Minibinder mutations against a glyoxalase-family protein

The target is a glyoxalase/fosfomycin resistance/dioxygenase domain-containing protein from Alphaproteobacteria, and the sequence shown may be one domain of it. Its site is a largely hydrophobic face of beta strands, bordered by loops and the start of the chain.

Target sequence: MRPFIPARNFTLSQEFYEALGFNVTVVAPRIATVVASDGKSGFLLQNFYQKDLAENLMMQIIVPDVDAWWAHIQSLSLPERFGVNAPKSPVAEAWGMRVAYVWDPSGVLWHIASKA

Starting binder, 94 residues: SDEAAAAFGFDSAEDLLATGLRMLQNLAESGDSLDPVVDFMVRAARANGFKDELTEEVILSAARRFLEENPGISEEDRRKIMAAAREFYRRLRS

The two are predicted to dock like this:
Amino acid sequence: MRPFIPARNFTLSQEFYEALGFNVTVVAPRIATVVASDGKSGFLLQNFYQKDLAENLMMQIIVPDVDAWWAHIQSLSLPERFGVNAPKSPVAEAWGMRVAYVWDPSGVLWHIASKA
Amino acid sequence: SDEAAAAFGFDSAEDLLATGLRMLQNLAESGDSLDPVVDFMVRAARANGFKDELTEEVILSAARRFLEENPGISEEDRRKIMAAAREFYRRLRS
């Protein structure tokens, strides 16, 4: 099953994922594909929004090096650019991953994770 | 574009059909043209190597099952979705 990630502001969410390094392509008037640079991880972004859906949605992407991702994320000034909660730096979690936490402009929480 | 369709990895032909049918429903409900989704599905099916397993019966059966599972879809939108599924098959074979 492919996730359809909601967007309160469809254009702003596209810009957010592009800033993070995803390849974003609008494939239909209300739908964009969002693909990680390695071509393996992808989801759909939809121009549809319900607050409870977005704010209770947690997504995970597993990356080779979360610390490299974190350095990139820090360079983006996401709160100032996108009005999002300040992202949280990687921490070791009890399940054996190092995880950074990033909120998108619709309130979707991303776990950016690599092996500890 | 071709690059976007090729880059979006589907796990199976079933994954592509389920995703595509939901995309078709979303656009039909908003009154948008379904052609961009049909084009995306054809390009994704080719890029992922699903052409041979996506027979007419597989495609139309998936579309009928999708419509049965979603009884709230209007009669007009059902007709548009079925037409898009037939067009997907036709373009995939051309």

At the start, the binder's loop residue Phe8 lies against target Arg2, Thr33, Val35, Gly42, Phe43 and Leu44. Binder Asp11 and Asp15 form salt bridges with target Arg2. Helix 1 crosses target Phe4 and Ile31, while helix 2 meets target Val27, Ala28 and Thr33.

All structures and binding effects here are computed rather than measured, reflecting how a structure prediction model judges the interface. Each step mutates the best design so far.

1. F10S and F40Y together are expected to reduce affinity. Beforehand, the binder's loop residue Phe10 only grazes target Arg2, while Phe40 in helix 2 rests on target Val27 and Thr33. The variant cannot be placed reliably on the target. An added hydroxyl may suit that patch poorly, but the two effects cannot be separated. Neither mutation is kept.

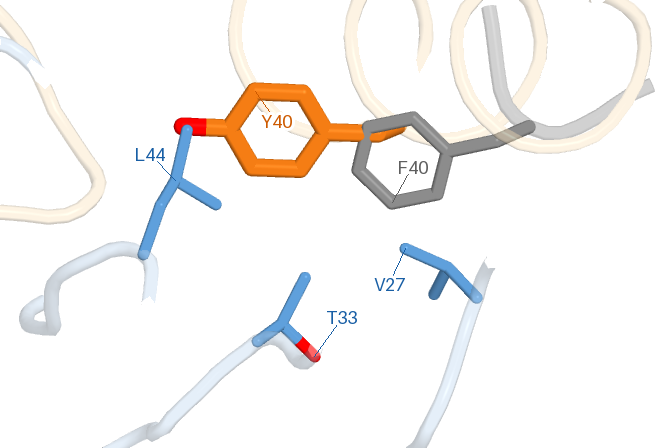
F40Y beside target Val27, Thr33 and Leu44, with the old side chain gray, the new one orange and target residues blue. Only one of the repeated predictions is pictured each time, with dashes for its possible hydrogen bonds; the text counts only contacts that most of the models share.

2. F40L is expected to give a weaker binder. Leucine preserves the hydrophobic character facing target Val27 and Thr33, yet the binding geometry becomes uncertain. This suggests that the ring's size or flat shape matters, and Phe40 stays.

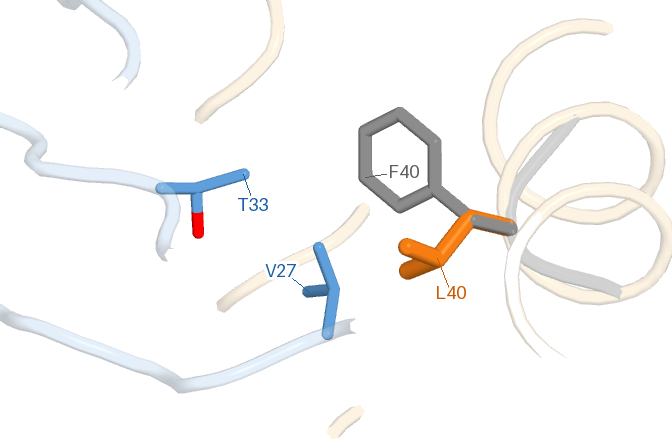
F40L, overlaid on the earlier design's pose, with target Val27 and Thr33.

3. With D15E and S30N, both in helix 1, affinity is expected to stay about the same. Glu15 retains the salt bridge to target Arg2 and hydrogen-bonds to the backbone of target Met1. Asn30 hydrogen-bonds to target Arg30, which serine hardly reaches, and binder Asn26 settles against target Ile31. Binder Asp11 loses its salt bridge to Arg2, however, perhaps offsetting these gains. The pair is not adopted.

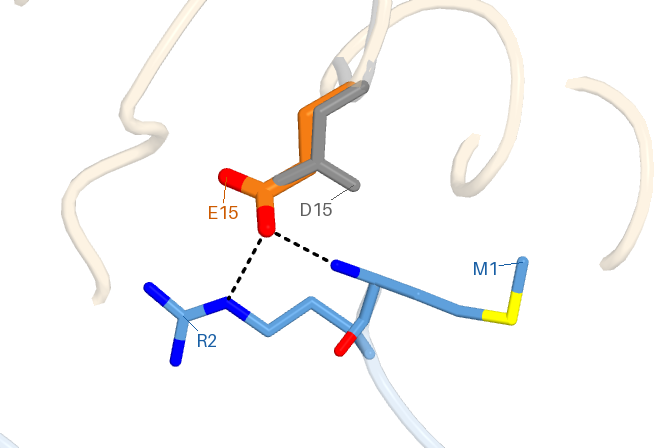
D15E with target Met1 and Arg2.

4. A4T is expected to reduce affinity. Ala4, in the binder's opening loop, sits against target Thr25, and with threonine there the complex has no dependable arrangement. A larger, branched side chain may fit poorly, though no new contacts are available to confirm this. Alanine is retained.

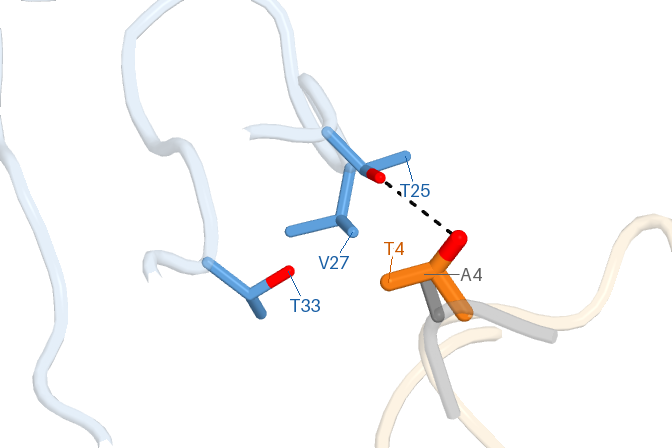
A4T near target Thr25, Val27 and Thr33.

5. N26F is expected to enhance affinity greatly. Asn26 in helix 1 only skims target Phe4, Ile31 and Gln46, whereas phenylalanine nestles against target Arg30, Ile31, Gln46 and Phe48. The ring probably covers nonpolar surface that the small amide leaves open. Elsewhere, binder Phe10 gains contact with target Arg2, and binder Asp15 and Ala18 engage target Met1. N26F is carried forward.

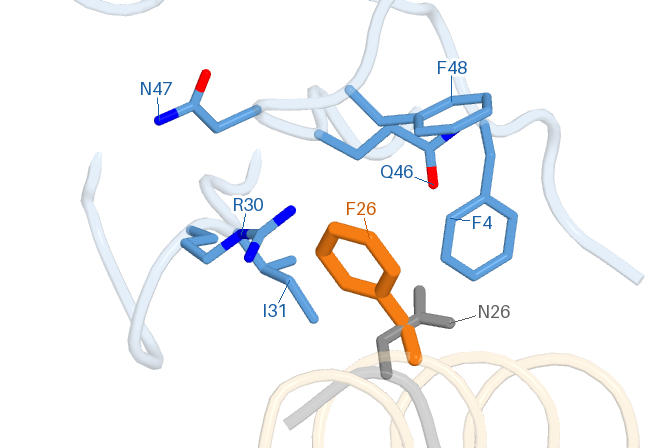
N26F among target Phe4, Arg30, Ile31, Gln46, Asn47 and Phe48.

6. The R22D variant is expected to be a much weaker binder. Arg22 in helix 1 lies across target Met1 and Phe4, but aspartate reaches only Phe4. Binder Asp11, Ala18 and Thr19 also lose contacts with target Arg2, Met1 and Phe4, respectively. Arginine's long carbon chain plausibly suits this nonpolar spot better than a short, charged side chain. Arg22 stays.

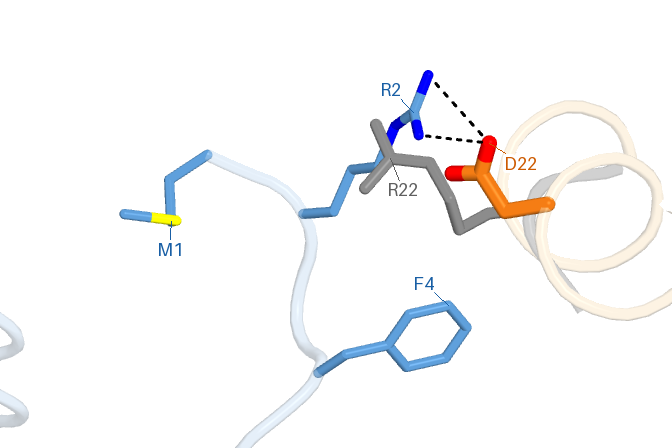
R22D with target Met1, Arg2 and Phe4.

7. Combining D11N with V37R is expected to reduce affinity sharply. The first removes the loop charge that pairs with target Arg2. The second puts a long, positive side chain in helix 2, where valine just brushes target Ala28. No reliable binding mode emerges, and either mutation could be responsible. Both are dropped.

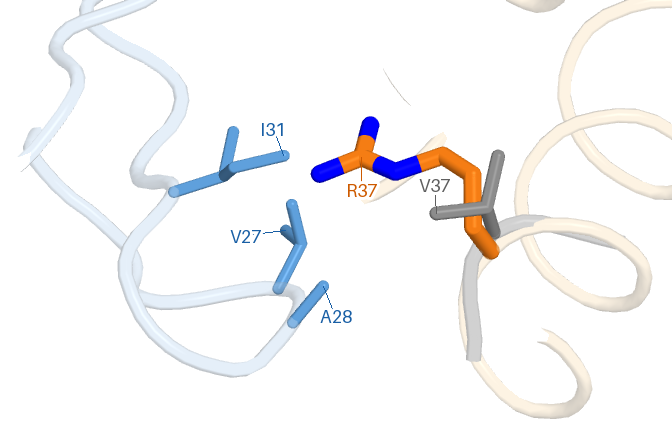
V37R, overlaid on the earlier design's pose, with target Val27, Ala28 and Ile31.

8. A7M with D11N is expected to make a far weaker binder. Loop residue Ala7 has only marginal contact with target Val35 and Gly39, and the variant's placement is uncertain. Sharing D11N with step 7 points toward the salt bridge to target Arg2, but methionine might also crowd the loop. Neither mutation is kept.

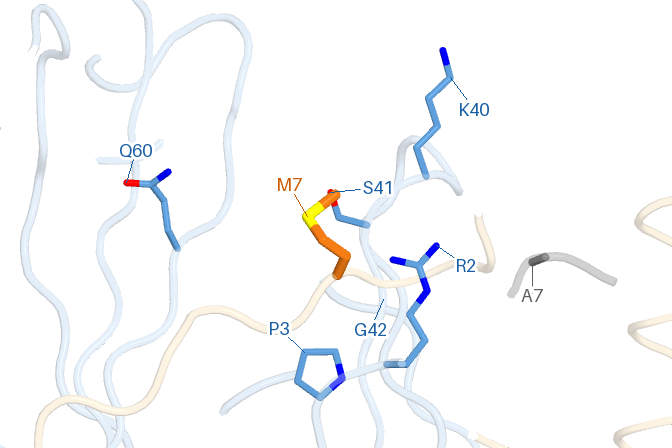
A7M, overlaid on the earlier design's pose, with target Arg2, Pro3, Lys40, Ser41, Gly42 and Gln60.

9. A18Y is expected to reduce affinity substantially. Tyrosine touches target Met1 from helix 1, as alanine does. However, binder Phe10 parts from target Arg2, binder Thr19 loses its hydrogen bond to the Arg2 backbone, and binder Arg22 leaves Met1. The bulky ring may wedge this region apart, and Ala18 remains.

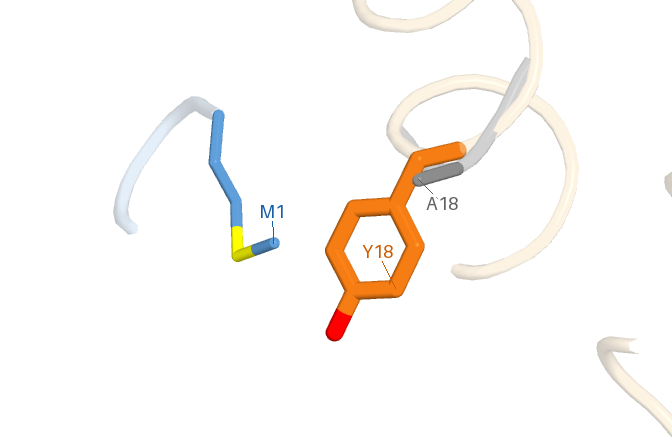
A18Y beside target Met1.

10. A much weaker binder is expected from F10L plus D15E. Leu10 scarcely reaches target Arg2, against which phenylalanine rests. Glu15 keeps its salt bridge but lacks aspartate's hydrogen bonds to the backbone of target Met1 and Arg2. The binder's Asp11 salt bridge and the contact of its Thr19 with target Phe4 also disappear. D15E appears tolerated in step 3, which casts suspicion on F10L, but the surrounding sequence differs. Both are discarded.

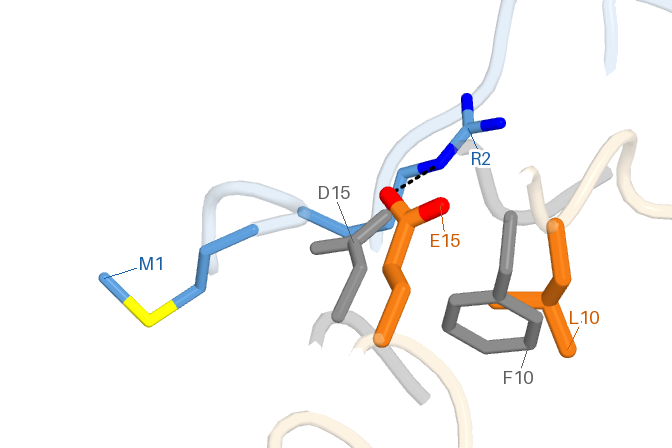
D15E and F10L with target Met1 and Arg2.

11. Together, G9R and L27S are expected to enhance affinity. Binder loop position 9 hydrogen-bonds to target Arg2 through its backbone with either residue. In helix 1, Leu27 leans on target Pro29 and Ile31, while serine only grazes Ile31, and binder Pro36 also loses contact with Pro29. These contacts do not explain the gain, and neither mutation can be credited alone. Both join N26F in the best design so far.

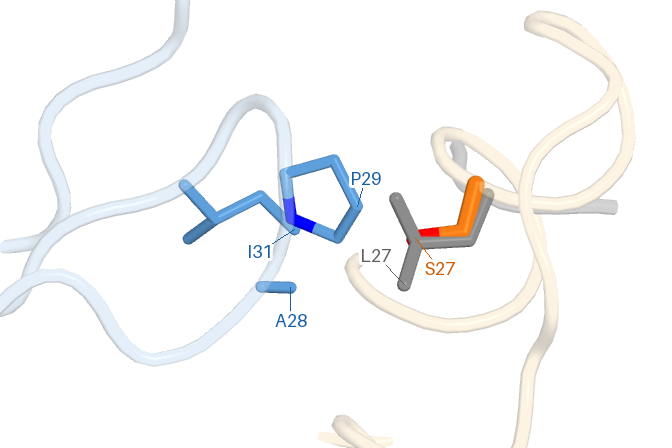
L27S with target Ala28, Pro29 and Ile31.

12. A18Q and F40R are expected to reduce affinity greatly. Glutamine enlarges the binder side chain next to target Met1, and arginine replaces the ring on target Val27 and Thr33 with a charge. The variant has no trustworthy placement. Steps 2 and 9 suggest that both positions are sensitive, so either could contribute. The pair is set aside.

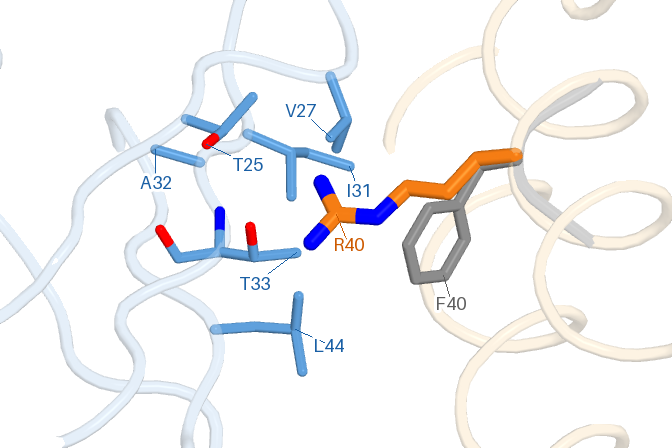
F40R, overlaid on the earlier design's pose, with target Thr25, Val27, Ile31, Ala32, Thr33 and Leu44.

13. G72E is expected to leave affinity essentially unchanged. This binder loop position makes no persistent contact with the target as glycine or glutamate, which probably explains the indifference. Gly72 is retained.

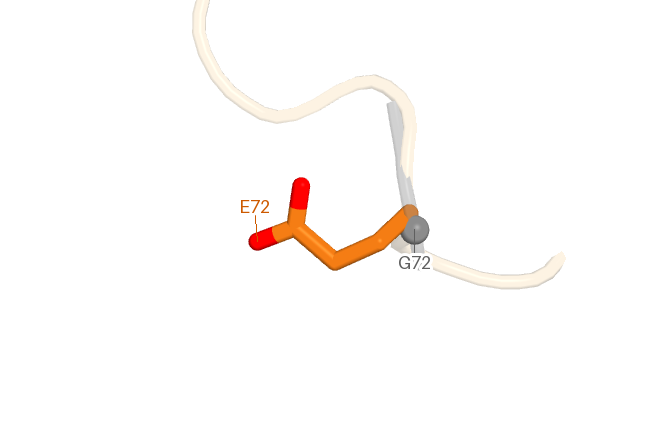
G72E, with no target residue near enough to be drawn.

14. With F26Q, the design is expected to be a far weaker binder. Glutamine gives up the ring's contacts with target Arg30, Ile31 and Phe48 and only brushes Gln46. Binder Pro36 regains target Pro29, but binder Phe10 and Asp11 lose their interactions with target Arg2, and Asp15 its hydrogen bond to target Met1. As with asparagine, an amide seems a poor substitute for the ring. The mutation is dropped.

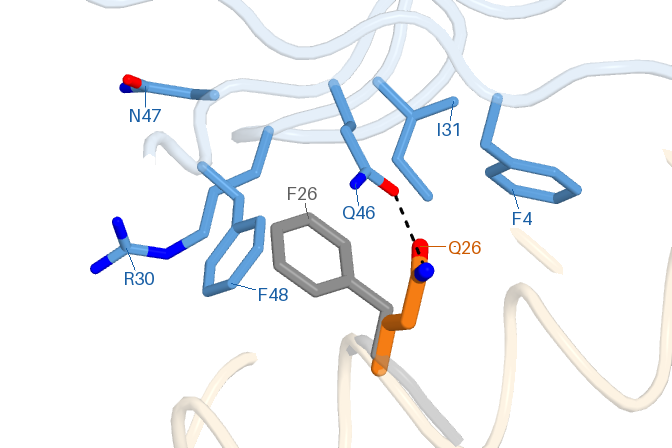
F26Q among target Phe4, Arg30, Ile31, Gln46, Asn47 and Phe48.

15. D11E paired with R22L is expected to reduce affinity markedly. Despite keeping the charge, Glu11 makes no lasting contact with target Arg2. Leu22 still covers target Met1 and Phe4, but binder Phe10 and Ala18 lose contact with Arg2 and Met1, respectively, and binder Thr19 loses its hydrogen bond to Arg2. This region may depend on exact geometry, although the two effects are not separable. Neither mutation is kept.

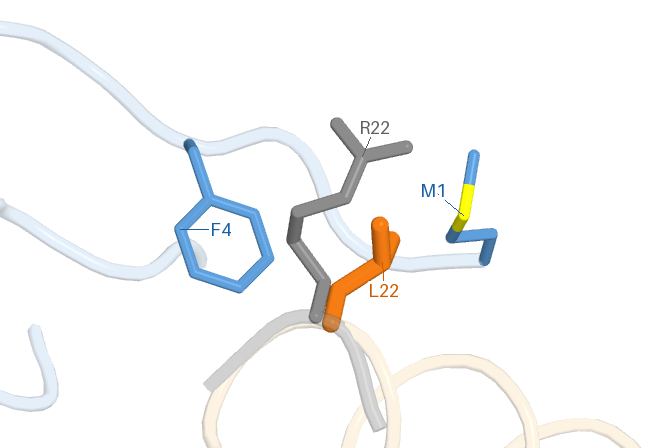
R22L with target Met1 and Phe4.

16. F26S is expected to yield a weaker binder. Serine forms a hydrogen bond to target Gln46, replacing the ring's broad contact with target Arg30, Ile31, Gln46 and Phe48. That bond apparently cannot make up for the lost nonpolar coverage, and Phe26 stays.

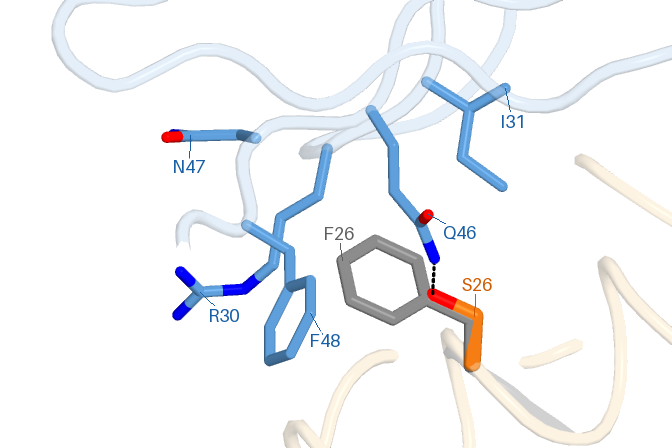
F26S among target Arg30, Ile31, Gln46, Asn47 and Phe48.

The best design overall comes from step 11 and carries G9R, N26F and L27S. It has a confidently predicted interface and is expected to be a much stronger binder than the starting design.

Final sequence: SDEAAAAFRFDSAEDLLATGLRMLQFSAESGDSLDPVVDFMVRAARANGFKDELTEEVILSAARRFLEENPGISEEDRRKIMAAAREFYRRLRS

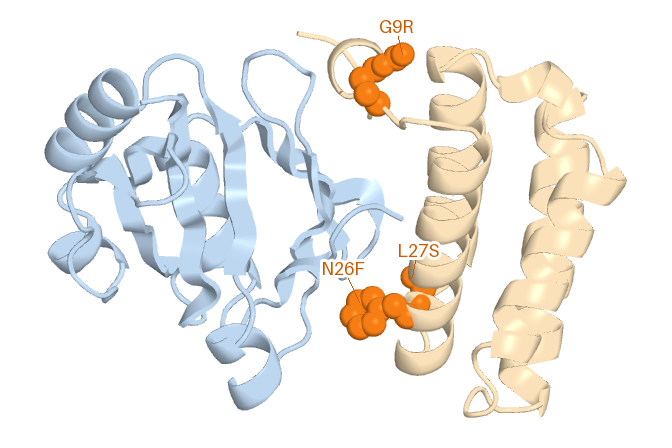
The whole final complex, with the target pale blue, the binder pale orange and side chains that differ from the start as orange spheres.

The predictions favor a binder that lays aromatic rings on this target's strands and neighboring loops. The clearest case is Phe26, against target Arg30, Ile31, Gln46 and Phe48, where asparagine, glutamine and serine all fare worse. Binder Phe40 is preferred to leucine over target Val27 and Thr33. Binder Phe8 and Met23 supply further hydrophobic contact, and Asp32 pairs with target Arg30, though none of these is tested by mutation.

Around target Met1, Arg2 and Phe4, the predictions favor a close-fitting network of binder residues: a small Ala18, a long Arg22, a hydrogen-bonding Thr19, and Phe10, Asp11 and Asp15 gathered around Arg2. Single mutations support Ala18 and Arg22, while the case for the others rests on contacts or paired mutations. The changes to avoid are added bulk at binder positions 4 and 18, a short acid at 22, polar residues at 26 and loss of the ring at 40. Replacing Asp11 also looks risky, since every variant that does so is predicted to bind far more weakly.